Substitutions in a minibinder against a bacterial nucleotide modification associated domain-containing protein

Target sequence: MKKINEDKMTFMQDILGIQTDMGVEMLRAACECVQLFDTKQLDYGSSNIALGGEMGIAVRLQDKVSRMRNLLLKELKGDANVNHESLEDTFKDAANYGMIGLILKRGLWK

Starting binder: NEKLEFLKQLLEILKQQFKQFKELYEQIKDDPKYEYIAVYMPFILFSLRIVIDMLEDDIEEEEKKQ

Modelled complex:
């Protein structure tokens, strides 16, 4: 996944009128989520991503949240074997399922 | 109705996950060590809320068929 250039981040912050430090971090996270989604859509296609419609998205989100909770609890215990990149990707996948659900509800998923 | 029972079970699981995840977020949100995780957690809670609302609508529609 391509790292977001800080000059481009500053440009988007300025255009969007973002004024808070947490707003900046939210923008960064959202951009990373979109990058992951776009890569997966190129790799798997829309039909595979949204298999089962709204119910399928709910089941997949449930699975990802369960996995995230397990990994996060291991991280809090200081388990050195937790892969931070895998944890971040799991979080991004789950965030994207919410957006996909919204697109499905709007009738815009193709 | 097996579909309605499944939807209700899934909804309750997601509601419990929302509560548990929110508790974890509150525990770590101010800790700089976990910032790389914490920035995503509001998106996860938002995703859970969207899907919970979606299932509630689906359950309501399924109940109307009864």
């Amino acid at each position: 996944m391509k790292k977001i250039n800080e000059d481009k981040m500053t440009f988007m912050q300025d255009i969007l009128g973002i004024q808070t430090d947490m707003g900046v971090e939210m923008l960064r996270a959202a951009c990373e989520c979109v990058q992951l989604f776009d890569t997966k859509q190129l790799d798997y296609g829309s039909s595979n991503i949204a298999l089962g419609g709204e119910m399928g998205i709910a089941v997949r989100l449930q699975d990802k949240v369960s996995r995230m909770r397990n990994l996060l609890l291991k991280e809090l215990k200081g388990d050195a074997n937790v892969n931070h990149e895998s944890l971040e990707d799991t979080f991004k996948d789950a965030a994207n399922y919410g957006m996909i659900g919204l697109i499905l509800k709007r009738g815009l998923w193709k | 109705n097996e579909k309605l029972e499944f939807l209700k079970q899934l909804l309750e699981i997601l509601k419990q996950q929302f509560k548990q995840f929110k508790e974890l977020y509150e525990q770590i949100k101010d800790d700089p060590k976990y910032e790389y995780i914490a920035v995503y957690m509001p998106f996860i809670l938002f995703s859970l809320r969207i899907v919970i609302d979606m299932l509630e609508d689906d359950i309501e529609e399924e109940e109307k068929k009864q």

Nothing here was measured; every structure and every effect on binding is a computed prediction.

1. F6M/Q17D was expected to weaken binding. In binder helix 1, Met6 kept target Met55 but lost Val59. Binder Asp17 gained a salt bridge to target Arg69 but gave up the glutamine's packing and backbone hydrogen bond with target Gln62. Either position could have been responsible, and the starting binder remained the working design.

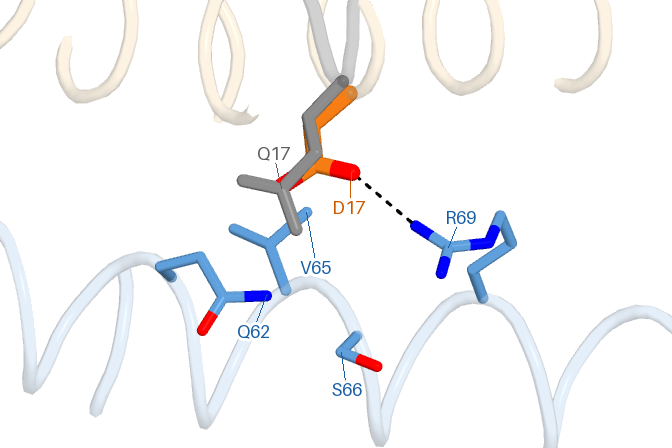
Q17D near target Gln62, Val65 and Arg69, with the old side chain gray, the new one orange and target residues blue. Only one of the repeated predictions is pictured each time, with dashes for its possible hydrogen bonds; only those that persist from model to model count as bonds in the text.

2. Tried Y36K/M41A; binding to the target rose, per model. In binder helix 2, Tyr36 had hydrogen-bonded to target Glu75 and His84, whereas Lys36 formed a salt bridge with target Glu88. Binder Ala41 lost the methionine's contact with target Leu72. Elsewhere, binder Lys33 paired with target Glu75 and binder Ile28 reached target Leu76. Placing lysines against these acidic residues plausibly helped, although neither substitution was tested alone. Both were carried forward.

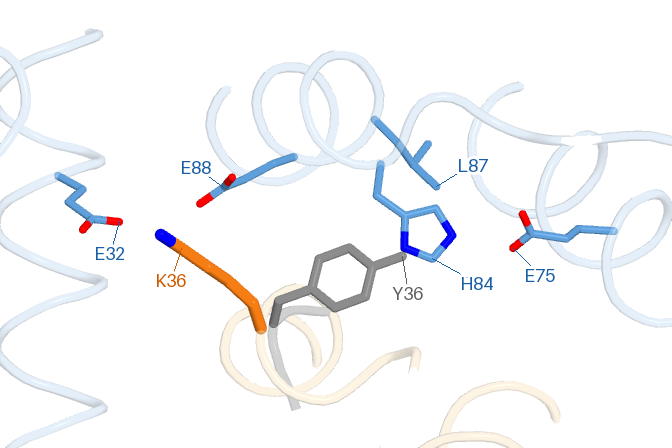
Y36K beside target Glu75, His84 and Glu88.

3. Carrying F6W/S47V, the modelled complex appeared far less stable than with the working design. Binder Ser47, in helix 2, had hydrogen-bonded to the target backbone at Ala94, Ala95 and Gly98; valine, lacking a hydroxyl, merely rested against the last two. Binder Trp6 kept target Met55 but lost Val59. A small polar side chain may suit such a close approach to the backbone, though the tryptophan could have shared the blame.

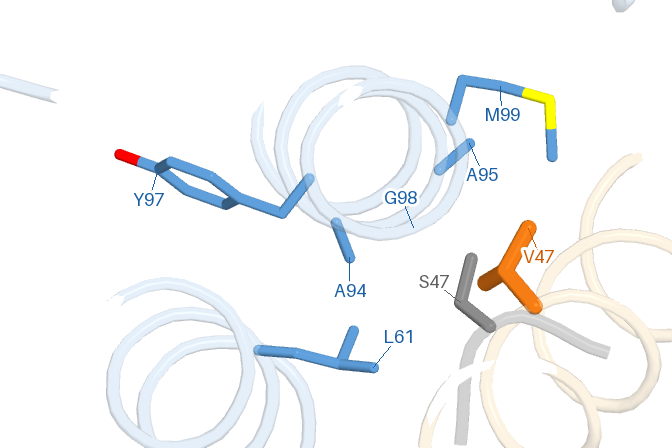
S47V beside target Ala94, Ala95 and Gly98.

4. Substitution set Q27N/F43Y; predicted standing against the working design: about level. Binder Gln27, in helix 1, had only grazed target Leu76, so asparagine had little to lose. In helix 2, binder Tyr43 retained target Met26, Ala30 and Ala95, trading contact with Ala29 for a hydrogen bond to the Met26 backbone. Keeping the aromatic ring probably preserved the fit. Neither substitution was retained.

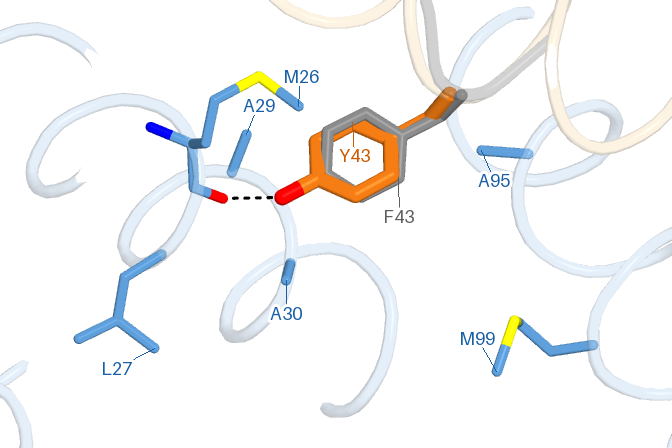
F43Y among target Met26, Ala29, Ala30 and Ala95.

5. K36R/D58S was expected to leave binding about as it was. Binder Arg36 preserved the salt bridge to target Glu88. Late in helix 2, binder Ser58 hydrogen-bonded to target Glu54, where aspartate had put two negative charges close together. That looked like relief from repulsion, and the contacts did not explain why no gain followed. The working design stayed unchanged.

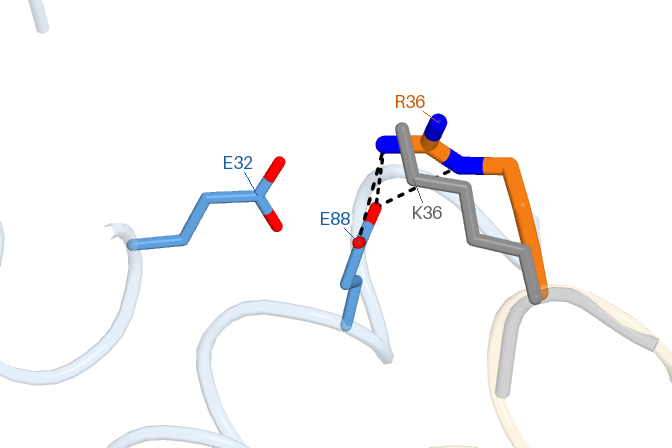
K36R near target Glu32 and Glu88.

6. Tried Y34A/I50Q; modelled binding dropped. Tyr34, in the binder's loop, had lain against target Leu72, Glu75, Leu76 and His84 and hydrogen-bonded to Glu75, while alanine scarcely reached Leu76. Binder Gln50, in helix 2, still met target Leu102 as isoleucine had. Lost loop packing seemed the likelier cause, although binder Phe21 also parted from target Phe91.

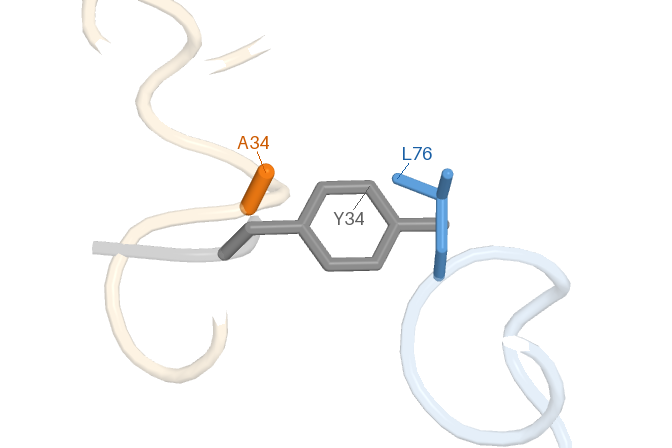
Y34A near target Leu76, with the old binder laid onto the new pose.

7. With K33L/Y34L, the predicted complex appeared about as stable as with the working design. In the binder's loop, Leu33 lost the salt bridge to target Glu75. Binder Leu34 kept target Leu72 and Glu75 but shed the tyrosine's other contacts, including its hydrogen bond. This suggested that the loop's polar bonds were dispensable when enough nonpolar bulk remained. The mutant was not adopted.

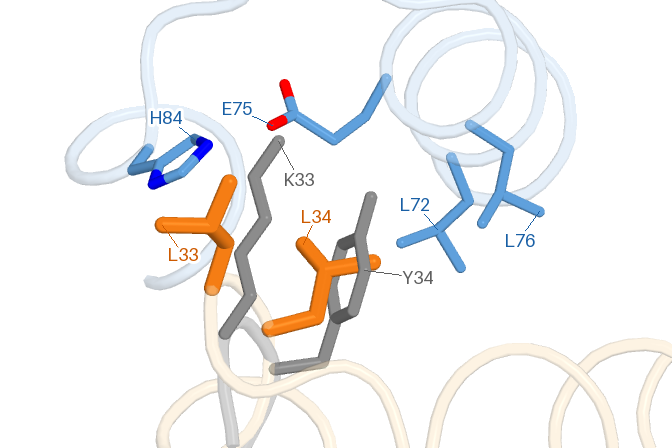
K33L/Y34L facing target Leu72, Glu75, Leu76 and His84.

8. Substitution set K36Y/S47T; predicted standing against the working design: far below it. Binder Tyr36 regained its hydrogen bonds to target Glu75 and His84, but the salt bridges to target Glu88 and Glu75 disappeared. Binder Thr47 touched target Leu61 and Ala95 yet made none of serine's backbone hydrogen bonds, despite its hydroxyl. Threonine and valine both branch close to the main chain, which may crowd this site, though neither was tested alone.

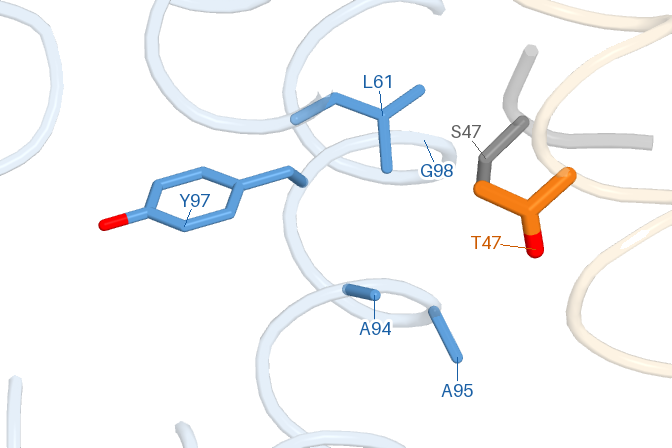
S47T beside target Leu61, Ala94, Ala95 and Gly98.

9. F21V/Y40L was expected to make little difference to binding. In helix 1, binder Val21 kept target Met68 but lost Val65 and Phe91. In helix 2, binder Leu40 held on to target Glu88, Phe91 and Lys92, giving up Ala29, Cys33 and the hydrogen bonds to Glu32 and Glu88. Either both rings were dispensable, or a gain at one position offset a loss at the other. The pair was set aside.

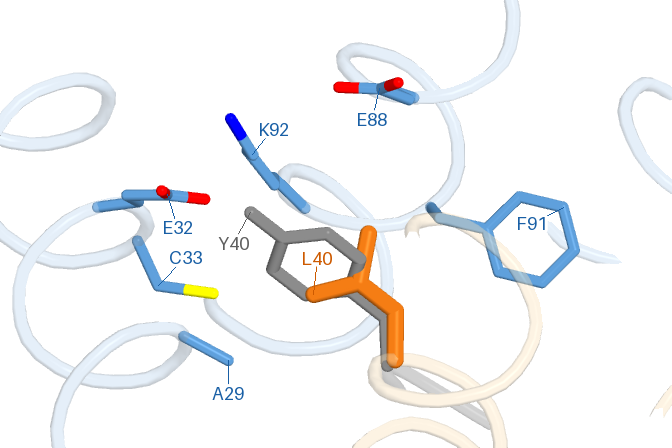
Y40L among target Glu32, Glu88, Phe91 and Lys92.

10. Tried Y34Q/I37E; predicted binding fell sharply, and the binder could not be placed reliably on the target. Binder Ile37, in helix 2, had rested on target His84 and Phe91, near the patch covered by binder Tyr34. With no new contacts to inspect, one inference was that burying a charge beside target Phe91 was costly, especially with the loop's aromatic ring also gone.

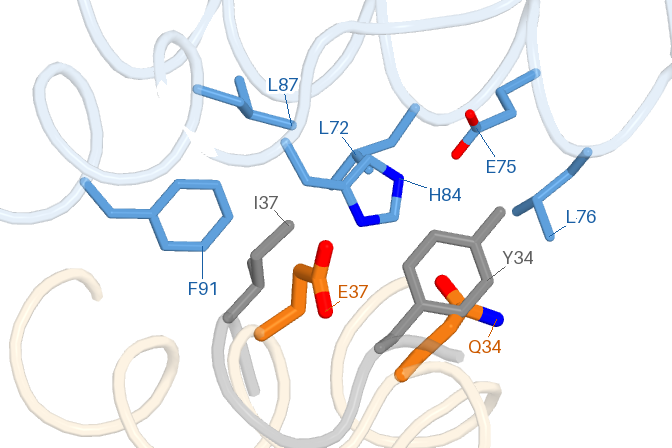
Y34Q/I37E laid onto the earlier design's pose, near target Leu72, His84 and Phe91.

11. Carrying Q27I/K36R, the complex was computed to be about as stable as with the working design. Binder Ile27 settled against target Leu76, which glutamine had only brushed, but neighbouring binder Ile28 lost that same contact, perhaps cancelling any gain. Binder Arg36 again paired with target Glu88, suggesting that either positive side chain served. Neither substitution was kept.

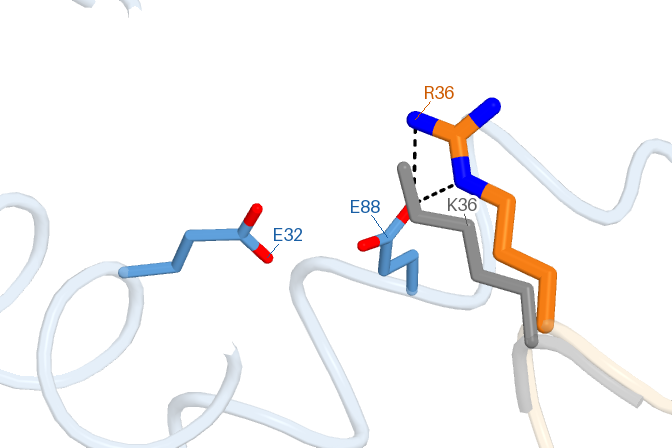
K36R with target Glu32 and Glu88.

12. Substitution set Y40L/I44V; predicted standing against the working design: ahead of it. Binder Leu40 again kept target Glu88, Phe91 and Lys92 without the tyrosine's hydrogen bonds. One helical turn along, binder Val44 met target Met68, Phe91 and Ala94, just as isoleucine had. No new contact explained the gain, though smaller nonpolar side chains may have seated helix 2 better around target Phe91. Y40L had a different partner in mutant 9, so neither substitution was isolated. Both entered the working design.

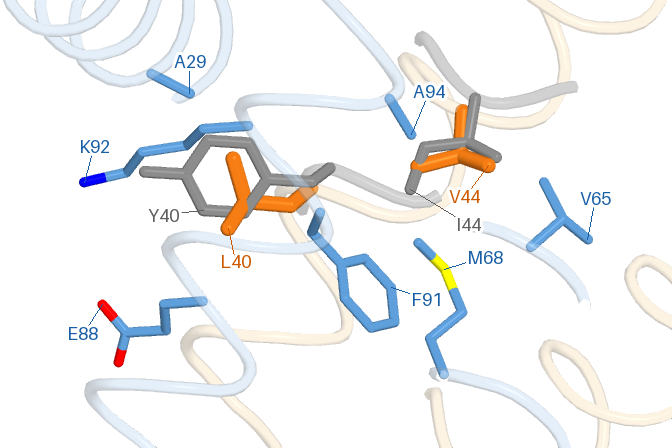
Y40L/I44V against target Met68, Glu88, Phe91, Lys92 and Ala94.

13. L10W/Y34H was expected to weaken binding. In helix 1, binder Trp10 left target Ala58, kept Val59 and reached Met55 and Gln62, while binder Phe6, Leu7 and Ile13 lost contacts on that same patch. The large ring may have displaced its neighbours. Binder His34 preserved the hydrogen bond to target Glu75 but none of the tyrosine's packing, a second possible cost.

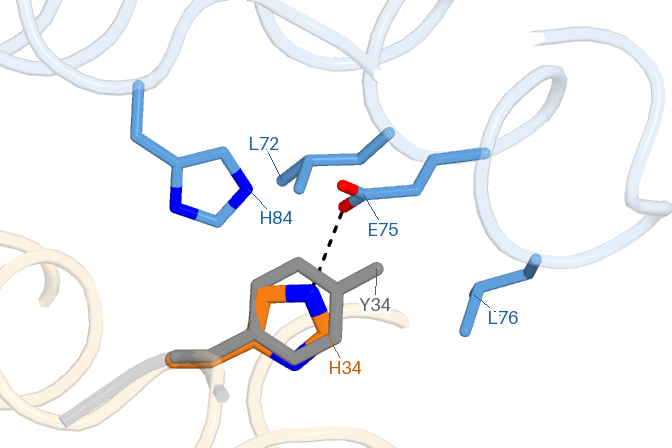
Y34H facing target Leu72, Glu75, Leu76 and His84.

14. Tried A41K/V51S; binding dropped steeply, per model. In helix 2, binder Ser51 kept target Ala58 but lost Leu61, leaving a hydroxyl on a nonpolar surface. Binder Ala41 had skimmed target Phe91, whereas lysine found no lasting partner, and nearby binder Leu40 and Val44 lost target Glu88 and Ala94, respectively. Weaker hydrophobic packing and a long, unpaired charged side chain could each have contributed.

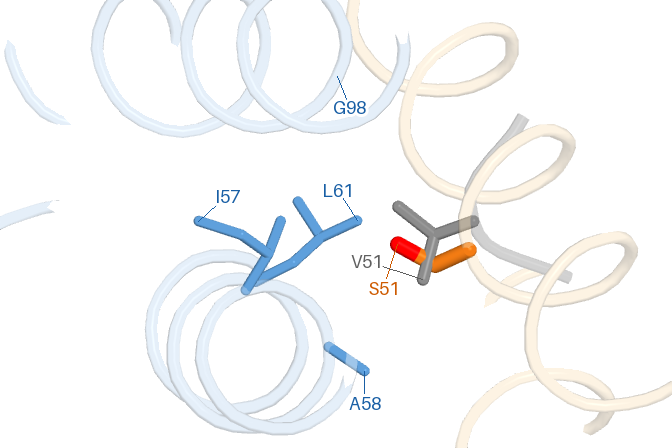
V51S near target Ala58 and Leu61.

15. With Q17K/L48I, the modelled complex appeared much less stable than with the working design, and no dependable binding geometry emerged. Binder Gln17 had hydrogen-bonded to the backbone of target Gln62 and touched Val65, while binder Leu48, in helix 2, had covered target Leu61 and Val65. A positive charge near target Arg69, or isoleucine's different branching, might have upset this shared patch, but there were no contacts to confirm either idea.

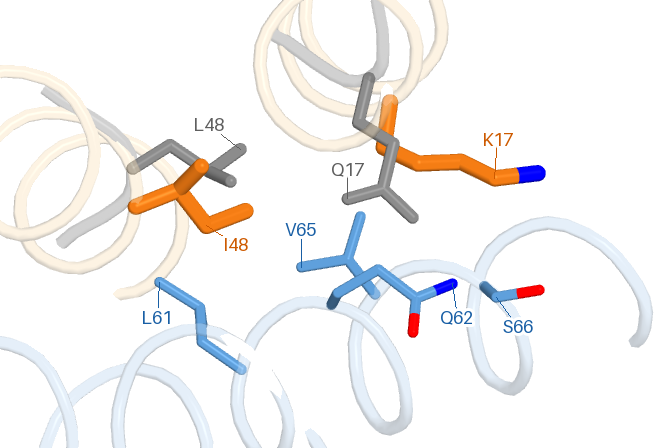
Q17K/L48I laid onto the earlier design's pose, near target Leu61, Gln62 and Val65.

16. Substitution set Q17D/F43L; predicted standing against the working design: roughly a match. Binder Asp17 still hydrogen-bonded to target Gln62 and touched Val65. It had lacked that bond in mutant 1, which may partly explain the different outcomes. Binder Leu43 kept target Met26 and Ala29 but lost Ala30 and Ala95, and the salt bridge to target Lys105 passed from binder Asp57 to Asp58. The mutant was not carried forward.

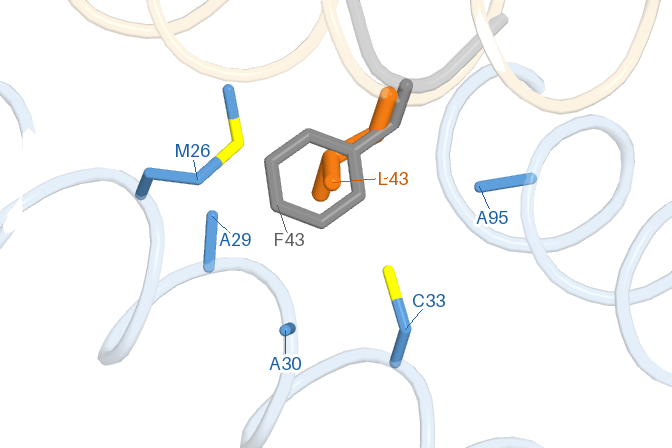
F43L among target Met26, Ala29, Ala30 and Ala95.

17. Q27I/I50N was expected to leave binding essentially as it was. Binder Ile27 again reached target Leu76. Binder Asn50 kept target Leu102 but lost Gly98, and binder Phe43 slipped off target Ala95. Position 50 seemed to tolerate a polar side chain, unless the added packing at 27 masked a cost. The working design was retained.

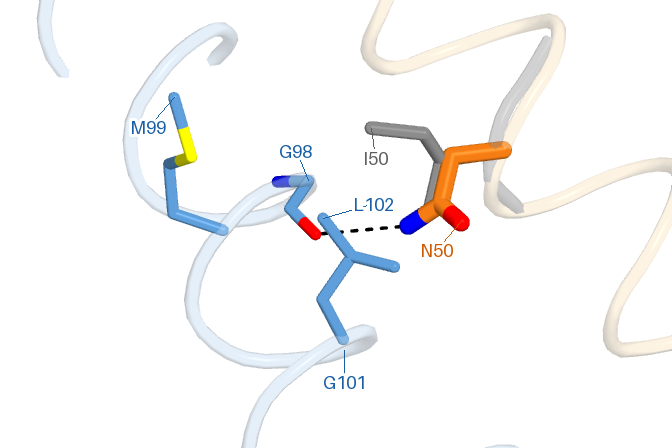
I50N near target Gly98 and Leu102.

The best design overall was mutant 12, carrying Y36K/Y40L/M41A/I44V. It was predicted to bind far better than the starting binder, with a confidently modelled interface.

Final binder: NEKLEFLKQLLEILKQQFKQFKELYEQIKDDPKYEKIAVLAPFVLFSLRIVIDMLEDDIEEEEKKQ

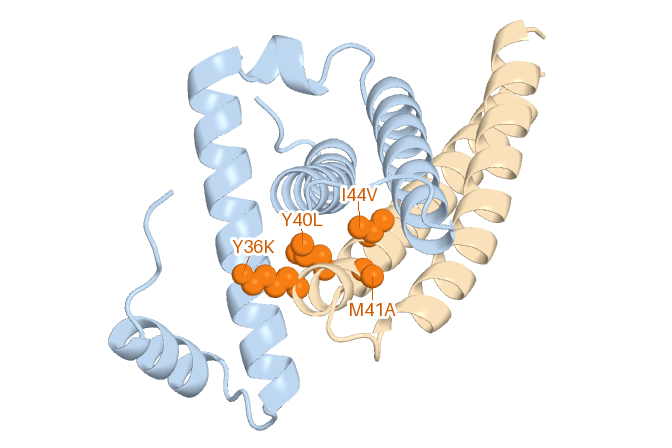
The whole final complex, with the target pale blue, the binder pale orange and the Y36K/Y40L/M41A/I44V side chains as orange spheres.

The predictions favored a largely nonpolar face across both binder helices. Binder Phe6, Leu7, Leu10, Leu48 and Val51 covered the target's Met55 to Val65 stretch, binder Ile37, Leu40 and Val44 surrounded target Phe91, and binder Phe43 lay against target Met26 and Ala29. Modest aliphatic side chains at 40 and 44 were favored as a pair, as was a positive charge at 36, facing target Glu88, together with alanine at 41. The better designs also kept serine at 47 against the target backbone, a hydrogen-bonding partner for target Gln62 at 17, and tyrosine at 34, where leucine appeared tolerable. Binder positions 27, 43 and 58 accepted the alternatives tried.

Since substitutions came in pairs, what to avoid remained an inference. In the binder, the predictions disfavored valine or threonine at 47, glutamate at 37, and side chains at 34 that gave up packing. They also argued against methionine or tryptophan at 6, tryptophan at 10, lysine at 41 with serine at 51, and lysine at 17 with isoleucine at 48.